# Tuning a nanobody against an archaeal aldolase domain protein

A leucine near the end of a helix was the landmark of this site, with a proline-bearing loop just beyond it. The target was a dihydroneopterin aldolase MtpD C-terminal domain-containing protein from a Nitrososphaeria archaeon.

Target sequence: MTELDLARRYFSLKMNDRERAIFETGIALSTILHLLHGMPIPRSRSAVRRLERAMEEVAKTQPFRRRVRVKIYPRARGGVYGYDVARGENVYASVEVRYGSSSVIGELRWIRRLGYPLMYIKEIKNHGK

Starting nanobody: QVQLQESGGGLVQPGGSLRLSCTASESLSSIFIMGWYRQISGKERELVARIVIQIGWKDYSDSVKGRFTITRDNTKNTVYLQMNSLKRGDTAVYYCNAKLVRGFGVLNIWGQGTQVTVSS

Predicted starting complex, target first:
Amino acid sequence: MTELDLARRYFSLKMNDRERAIFETGIALSTILHLLHGMPIPRSRSAVRRLERAMEEVAKTQPFRRRVRVKIYPRARGGVYGYDVARGENVYASVEVRYGSSSVIGELRWIRRLGYPLMYIKEIKNHGK
Amino acid sequence: QVQLQESGGGLVQPGGSLRLSCTASESLSSIFIMGWYRQISGKERELVARIVIQIGWKDYSDSVKGRFTITRDNTKNTVYLQMNSLKRGDTAVYYCNAKLVRGFGVLNIWGQGTQVTVSS
Repeated sequence: MTELDLARRYFSLKMNDRERAIFETGIALSTILHLLHGMPIPRSRSAVRRLERAMEEVAKTQPFRRRVRVKIYPRARGGVYGYDVARGENVYASVEVRYGSSSVIGELRWIRRLGYPLMYIKEIKNHGK
Repeated sequence: QVQLQESGGGLVQPGGSLRLSCTASESLSSIFIMGWYRQISGKERELVARIVIQIGWKDYSDSVKGRFTITRDNTKNTVYLQMNSLKRGDTAVYYCNAKLVRGFGVLNIWGQGTQVTVSS
């Protein structure tokens, strides 16, 4: 079954499959952070693991997402947990997006050297026609 | 689109109980998190209780812990808020909220609200 792209007509005609896949990868990573916004992290390891799976399932409902992986690292260092809010330093995500002839893998992770969470494109693959 | 219908509000004496219901127009399995917020007159809407639908994990504001319980019934696409030991400070309009992924975004859907009044 051909995957329906209801939004195609709103995108520039100059945008190719690779550019669209990269764009959608950024949205997919951002969706994961947005789902966690304002949510306290469960203290139980099994509850955290179930939350990871639930986020993966919900995020995969967006178009063109092939794989979604989420890891949440509960952290009690300093009073940060007292904000009852998921933080970028507590989340890892990996997503694979396929759009037409291009596949893109993106990651969200805390980069210790930079001191902030980074969303970036890890890999781009073009599938020949 | 997803619609939320609240019911169960009303007038109750201090110490009394009420149960609020929120029914979604589609299966709860398509919803990430559902919950209840309240708006006390003259104040901003605040969290009361929420549940991560797929895993049953629950989160309560400190002001209601031990008195309120959130539950779900997937067969009726409904989330409940059991409110016990009600106080005058619990008087508010209570709103159901659902957070879900749809299309290319994350959506927050709100019910119309139901009034709870605690008065002697």

Structures and outcomes alike were computed, with each effect judged by comparing modelled interfaces, so nothing here was measured. Numbering runs sequentially along each chain and follows no antibody scheme. Mutations always refer to the nanobody, and the starting design served as the first lead.

## 1. I33H and I55E

Ile33 in CDR1 grazed the target's Met39, while Ile55 in CDR2 rested against target Arg50 and Leu51. Predicted affinity decreased sharply, and the model could not place the variant reliably. Putting polar groups against greasy surfaces may have been costly, though neither mutation was tested alone.

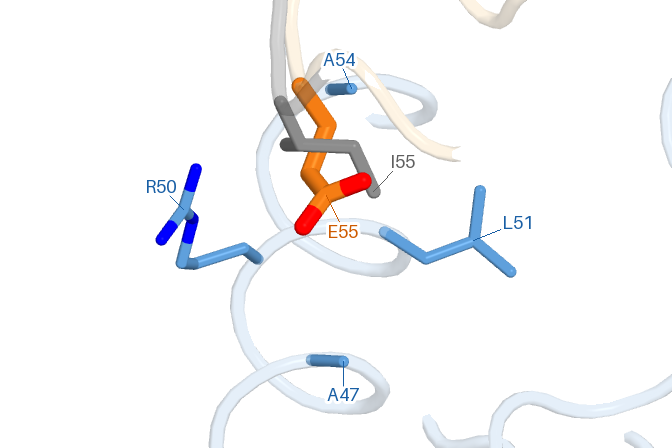
I55E beside target Arg50 and Leu51, with the old side chain gray, the new one orange and target residues blue. These views use one predicted model apiece and draw its polar contacts as dashes; the text counts only contacts that most of the models share.

## 2. G105D

Gly105 in CDR3 made only glancing contact with target Gln62. The aspartate variant underperformed in silico and had no dependable binding pose. The loop may have needed glycine's flexibility or small size.

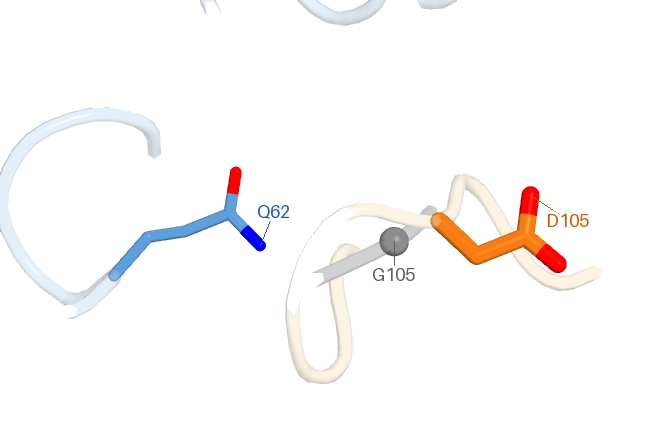
G105D near target Gln62.

## 3. F32V, I55V and V106M

Phe32 in CDR1 covered the target's Leu35, Met39, Leu51, Ala54, Met55 and Val58. Ile55 met target Arg50 and Leu51, and Val106 in CDR3 lay against target Thr31, His34 and Leu35.

Predicted affinity stayed about level, so the lead was kept. Val32 retained only Leu35 and Val58, Val55 shifted to Ala54, and Met106 kept the old partners. The large ring seemed dispensable, unless another mutation offset its loss.

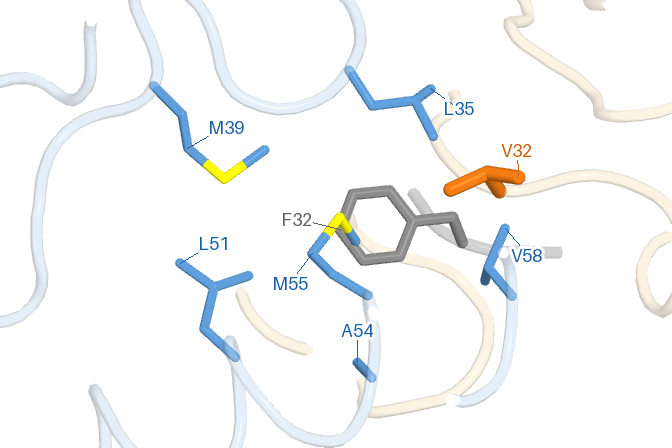
F32V among target Leu35, Met39, Leu51, Ala54, Met55 and Val58.

## 4. V52W

Val52 in CDR2 sat against target Leu51. Tryptophan was predicted to destabilize the complex, and no trustworthy pose emerged. The indole was probably too bulky for the space.

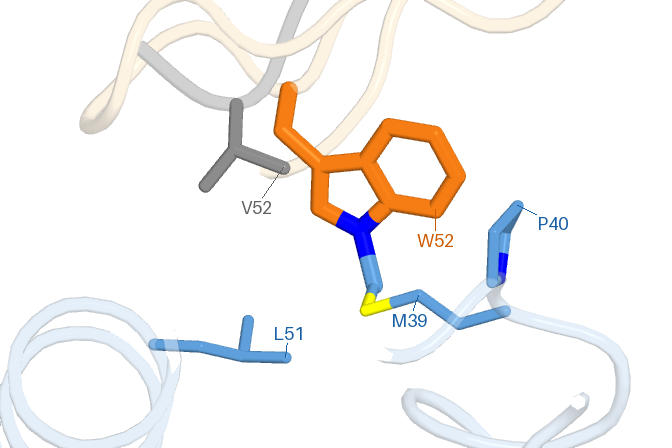
V52W with target Met39, Pro40 and Leu51.

## 5. W57Y and K99R

Trp57 in CDR2 lay over target Pro40 and Pro42. Lys99 in CDR3 leaned on target Leu35 and hydrogen-bonded to its backbone.

This pair outperformed the starting design in silico and became the current lead. Tyr57 contacted target Met39 and Pro42, while Arg99 kept lysine's interactions and added a bond to the backbone of target His37. Arginine's branched head suits the carbonyls exposed at a helix end, although the tyrosine may have contributed too.

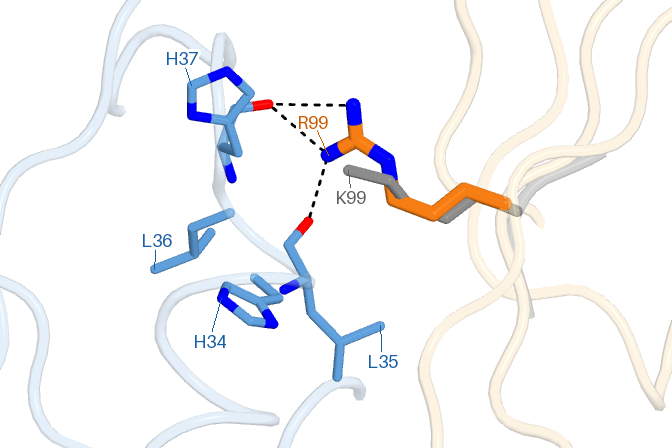
K99R beside target His34, Leu35, Leu36 and His37.

## 6. V106S

Val106 still rested on the target's Thr31, His34 and Leu35. With serine, predicted affinity increased, and the mutation was carried forward.

Ser106 only brushed Thr31. Elsewhere, nanobody Phe32, Tyr57 and Phe104 picked up target Leu36, Pro40 and Asp5 respectively, while some CDR3 contacts with Leu35 and Gln62 disappeared. The binder may have settled differently, but the contacts gave no clear explanation for the gain.

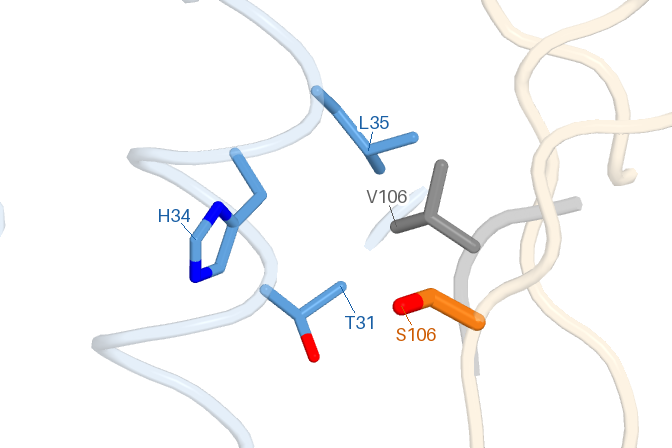
V106S next to target Thr31, His34 and Leu35.

## 7. F32V, G56D and F104H

Phe32 spanned the target's hydrophobic patch from Leu35 to Val58, and Gly56 in CDR2 had no stable partner. Phe104 in CDR3 touched target Asp5, Ala7, Glu24, Pro63 and Phe64.

The combination was predicted to stabilize the complex and took over as the current lead. His104 stayed against Pro63 and Phe64, hydrogen-bonded to Glu24, and made backbone hydrogen bonds with target Thr31 and Arg65. Val32 contacted target Met55 and Val58, Asp56 found no partner, and nanobody Ile33, Arg50 and Val52 gathered around target Pro40. A polar ring plausibly suited the glutamate better than phenylalanine had, but no mutation could be credited individually.

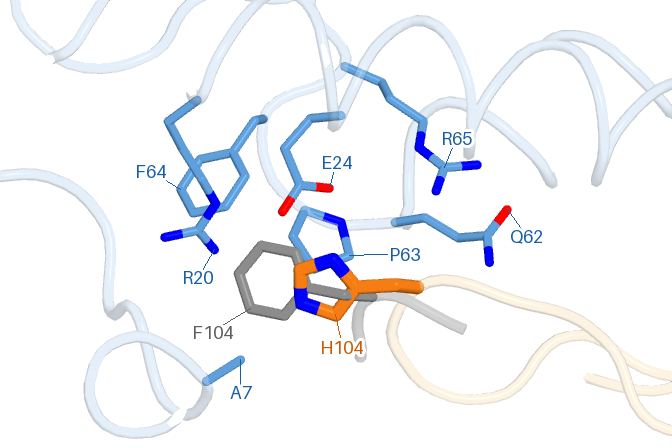
F104H with target Glu24, Gln62, Pro63, Phe64 and Arg65.

## 8. Y57N, R99I and G105D

Tyr57 covered target Pro40 and Pro42, Arg99 bonded to the backbone of target His34, Leu35 and His37, and Gly105 made a backbone hydrogen bond with target Gln62.

The variant underperformed the current lead by a wide margin in silico and adopted a different pose. Asn57 and Asp105 had no lasting contacts, and Ile99 lay against target Leu35, Met55 and Val58. Isoleucine's side chain cannot donate hydrogen bonds, but with several anchors lost together, the cause could not be narrowed down.

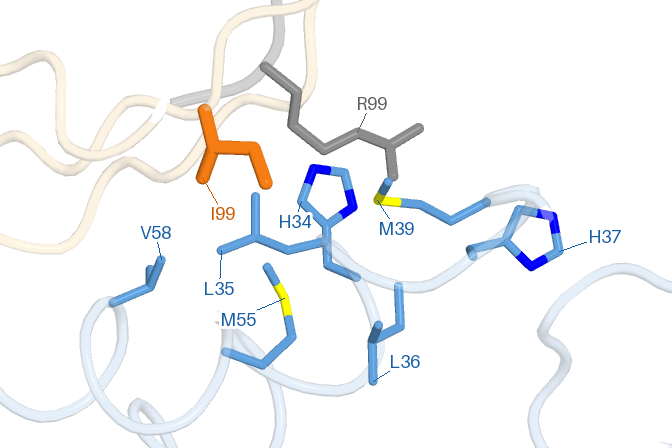
R99I with target His34, Leu35, His37, Met55 and Val58.

## 9. Q54F

Gln54 in CDR2 touched the target's Ala54. Predicted affinity decreased with phenylalanine. The ring reached target Val58 as well, but nanobody Arg99 lost its bond to target His34. The extra bulk may have nudged the binder out of its preferred seat.

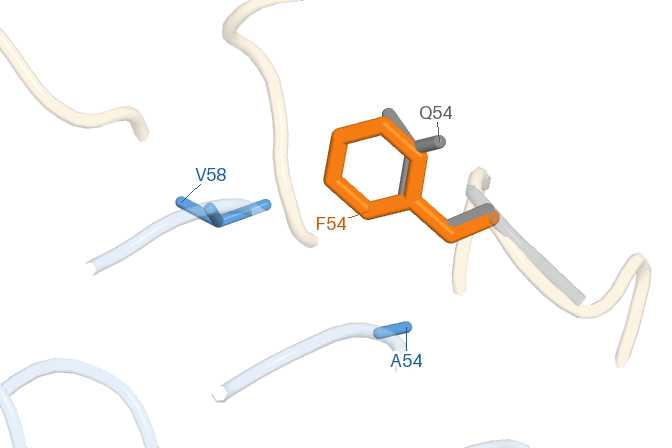
Q54F beside target Ala54 and Val58.

## 10. V32T

Val32 nestled against target Met55 and Val58. Threonine, despite its similar shape, was predicted to destabilize the complex severely.

Thr32 touched target Leu35 and Met55, while nanobody Arg99 lost its His34 bond and Ser106 lost a contact it had made with Leu35. The likeliest cost was burying a hydroxyl in a patch that had accepted both phenylalanine and valine.

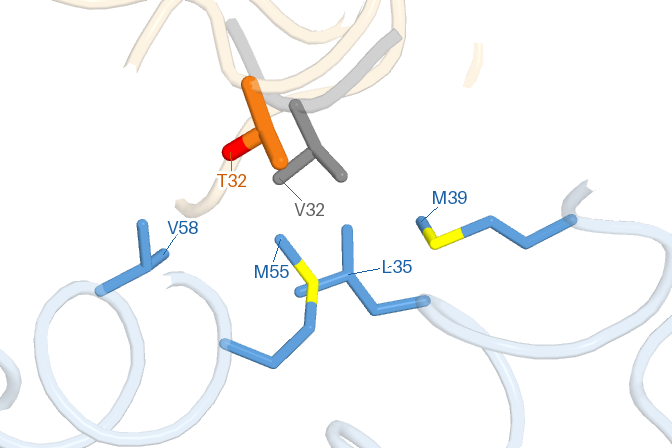
V32T among target Leu35, Met39, Met55 and Val58.

## 11. I33L

Ile33 now lay against target Pro40. Leucine outperformed it in silico, giving a new current lead.

Leu33 contacted target Met39, as did neighbouring Val32, and nanobody Gln54 reached target Val58. Moving the side chain's branch point probably improved the fit around the methionine. Arg99 lost its His34 bond here too, so that loss alone was unlikely to explain the previous two results.

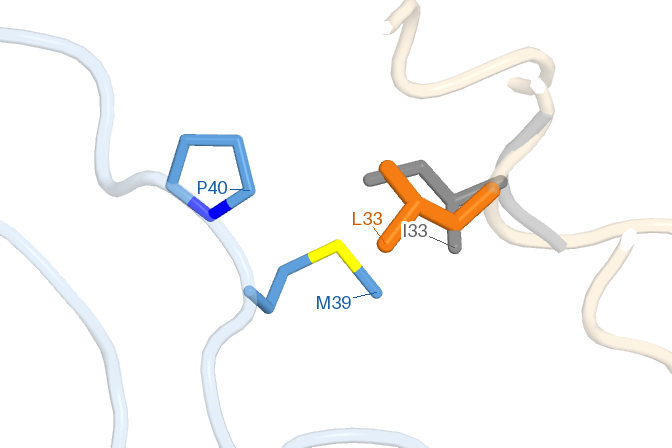
I33L with target Met39 and Pro40.

## 12. G105S

Gly105 hydrogen-bonded through its backbone to target Gln62. Serine lowered predicted affinity, even though that bond survived. Together with the aspartate result, this suggested a tight space or a backbone shape that favored glycine.

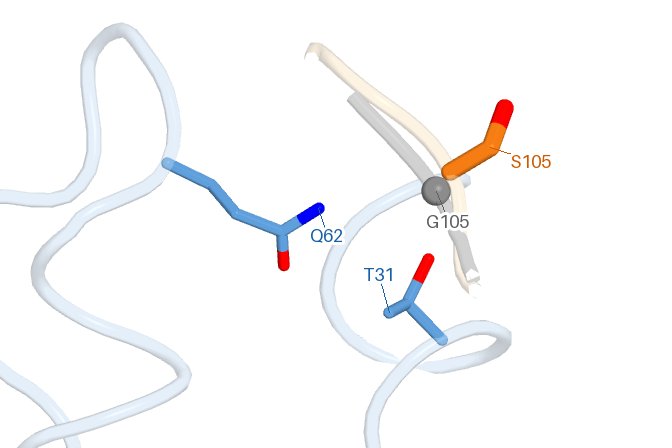
G105S near target Thr31 and Gln62.

## 13. L100T and R102E

In CDR3, Leu100 skimmed target Leu35 and Arg102 skimmed target Gln62. Predicted affinity fell steeply. Thr100 had no consistent partner and Glu102 still only grazed Gln62, so the contacts did not account for the drop. A change in loop shape or charge might have been responsible.

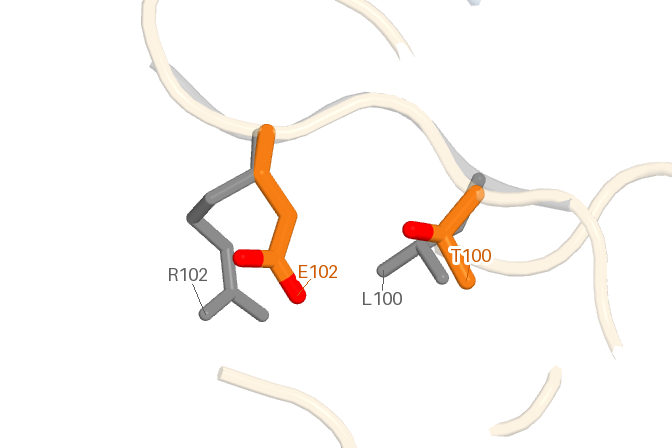
R102E and L100T, with no target residue close enough to be drawn.

## 14. S106F

Ser106 touched target Leu35. Phenylalanine left predicted affinity essentially unchanged, and serine was retained. The ring covered target Thr31, His34 and Leu35, but nanobody Leu33 lost target Met39. As with valine and methionine, more hydrophobic coverage here brought no evident advantage.

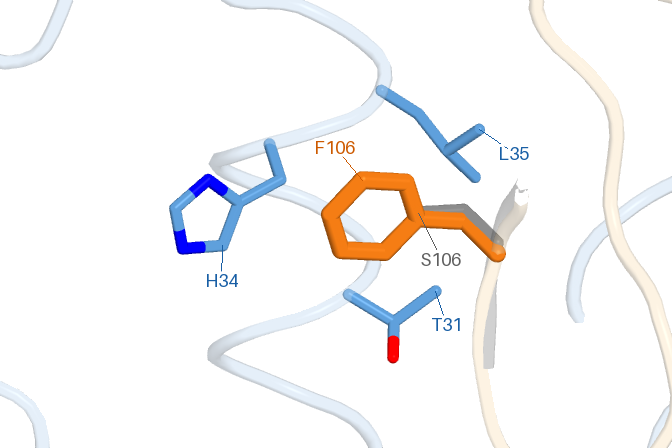
S106F against target Thr31, His34 and Leu35.

## 15. D59W

Asp59, at the end of CDR2, rested on target Pro40. The tryptophan variant underperformed in silico. Trp59 gained no partner beyond Pro40, and nanobody Val32 lost target Met39, suggesting that the larger residue disturbed the fit.

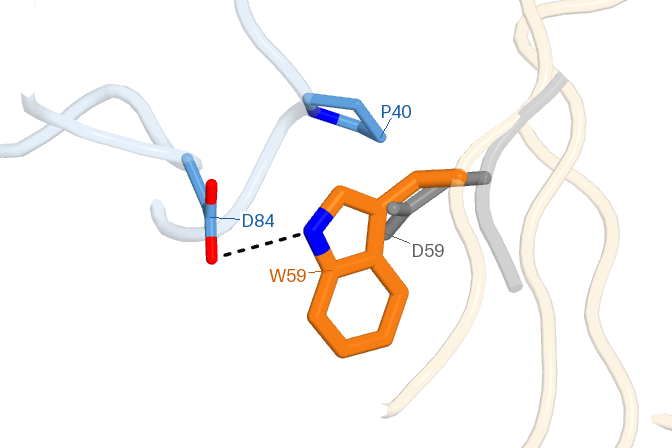
D59W with target Pro40 and Asp84.

## The best design and what the target favored

Variant 11 was the best overall, carrying F32V, I33L, G56D, W57Y, K99R, F104H and V106S. Its interface was confidently modelled, and its predicted affinity was far above that of the starting design.

Final nanobody: QVQLQESGGGLVQPGGSLRLSCTASESLSSIVLMGWYRQISGKERELVARIVIQIDYKDYSDSVKGRFTITRDNTKNTVYLQMNSLKRGDTAVYYCNARLVRGHGSLNIWGQGTQVTVSS

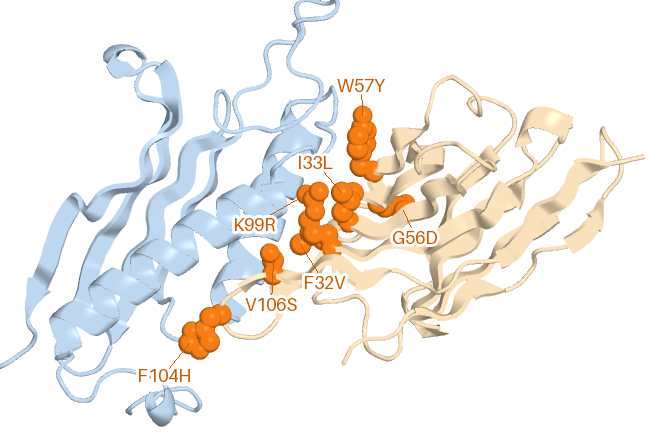
The final complex, with the target pale blue, the nanobody pale orange and side chains that differ from the start as orange spheres.

The predictions favored compact hydrophobic residues at nanobody positions 32 and 33, against the target's Leu35, Met39, Met55 and Val58. In CDR2, the favored design set Val52 and an aromatic Tyr57 against the target's Met39 to Pro42 loop, with Ile55 on target Leu51.

Polar anchors completed the interface. Nanobody Arg50 and Arg99 donated hydrogen bonds to the target backbone around the helix end, His104 paired with target Glu24, and Gly103 and Gly105 made backbone bonds with target Gln62. The choices at 57, 99 and 104 were supported only in combination, and position 106 did as well with serine as with phenylalanine.

The predictions argued against a polar side chain at 32, large aromatics at 52, 54 or 59, replacing Gly105, and making L100T and R102E together.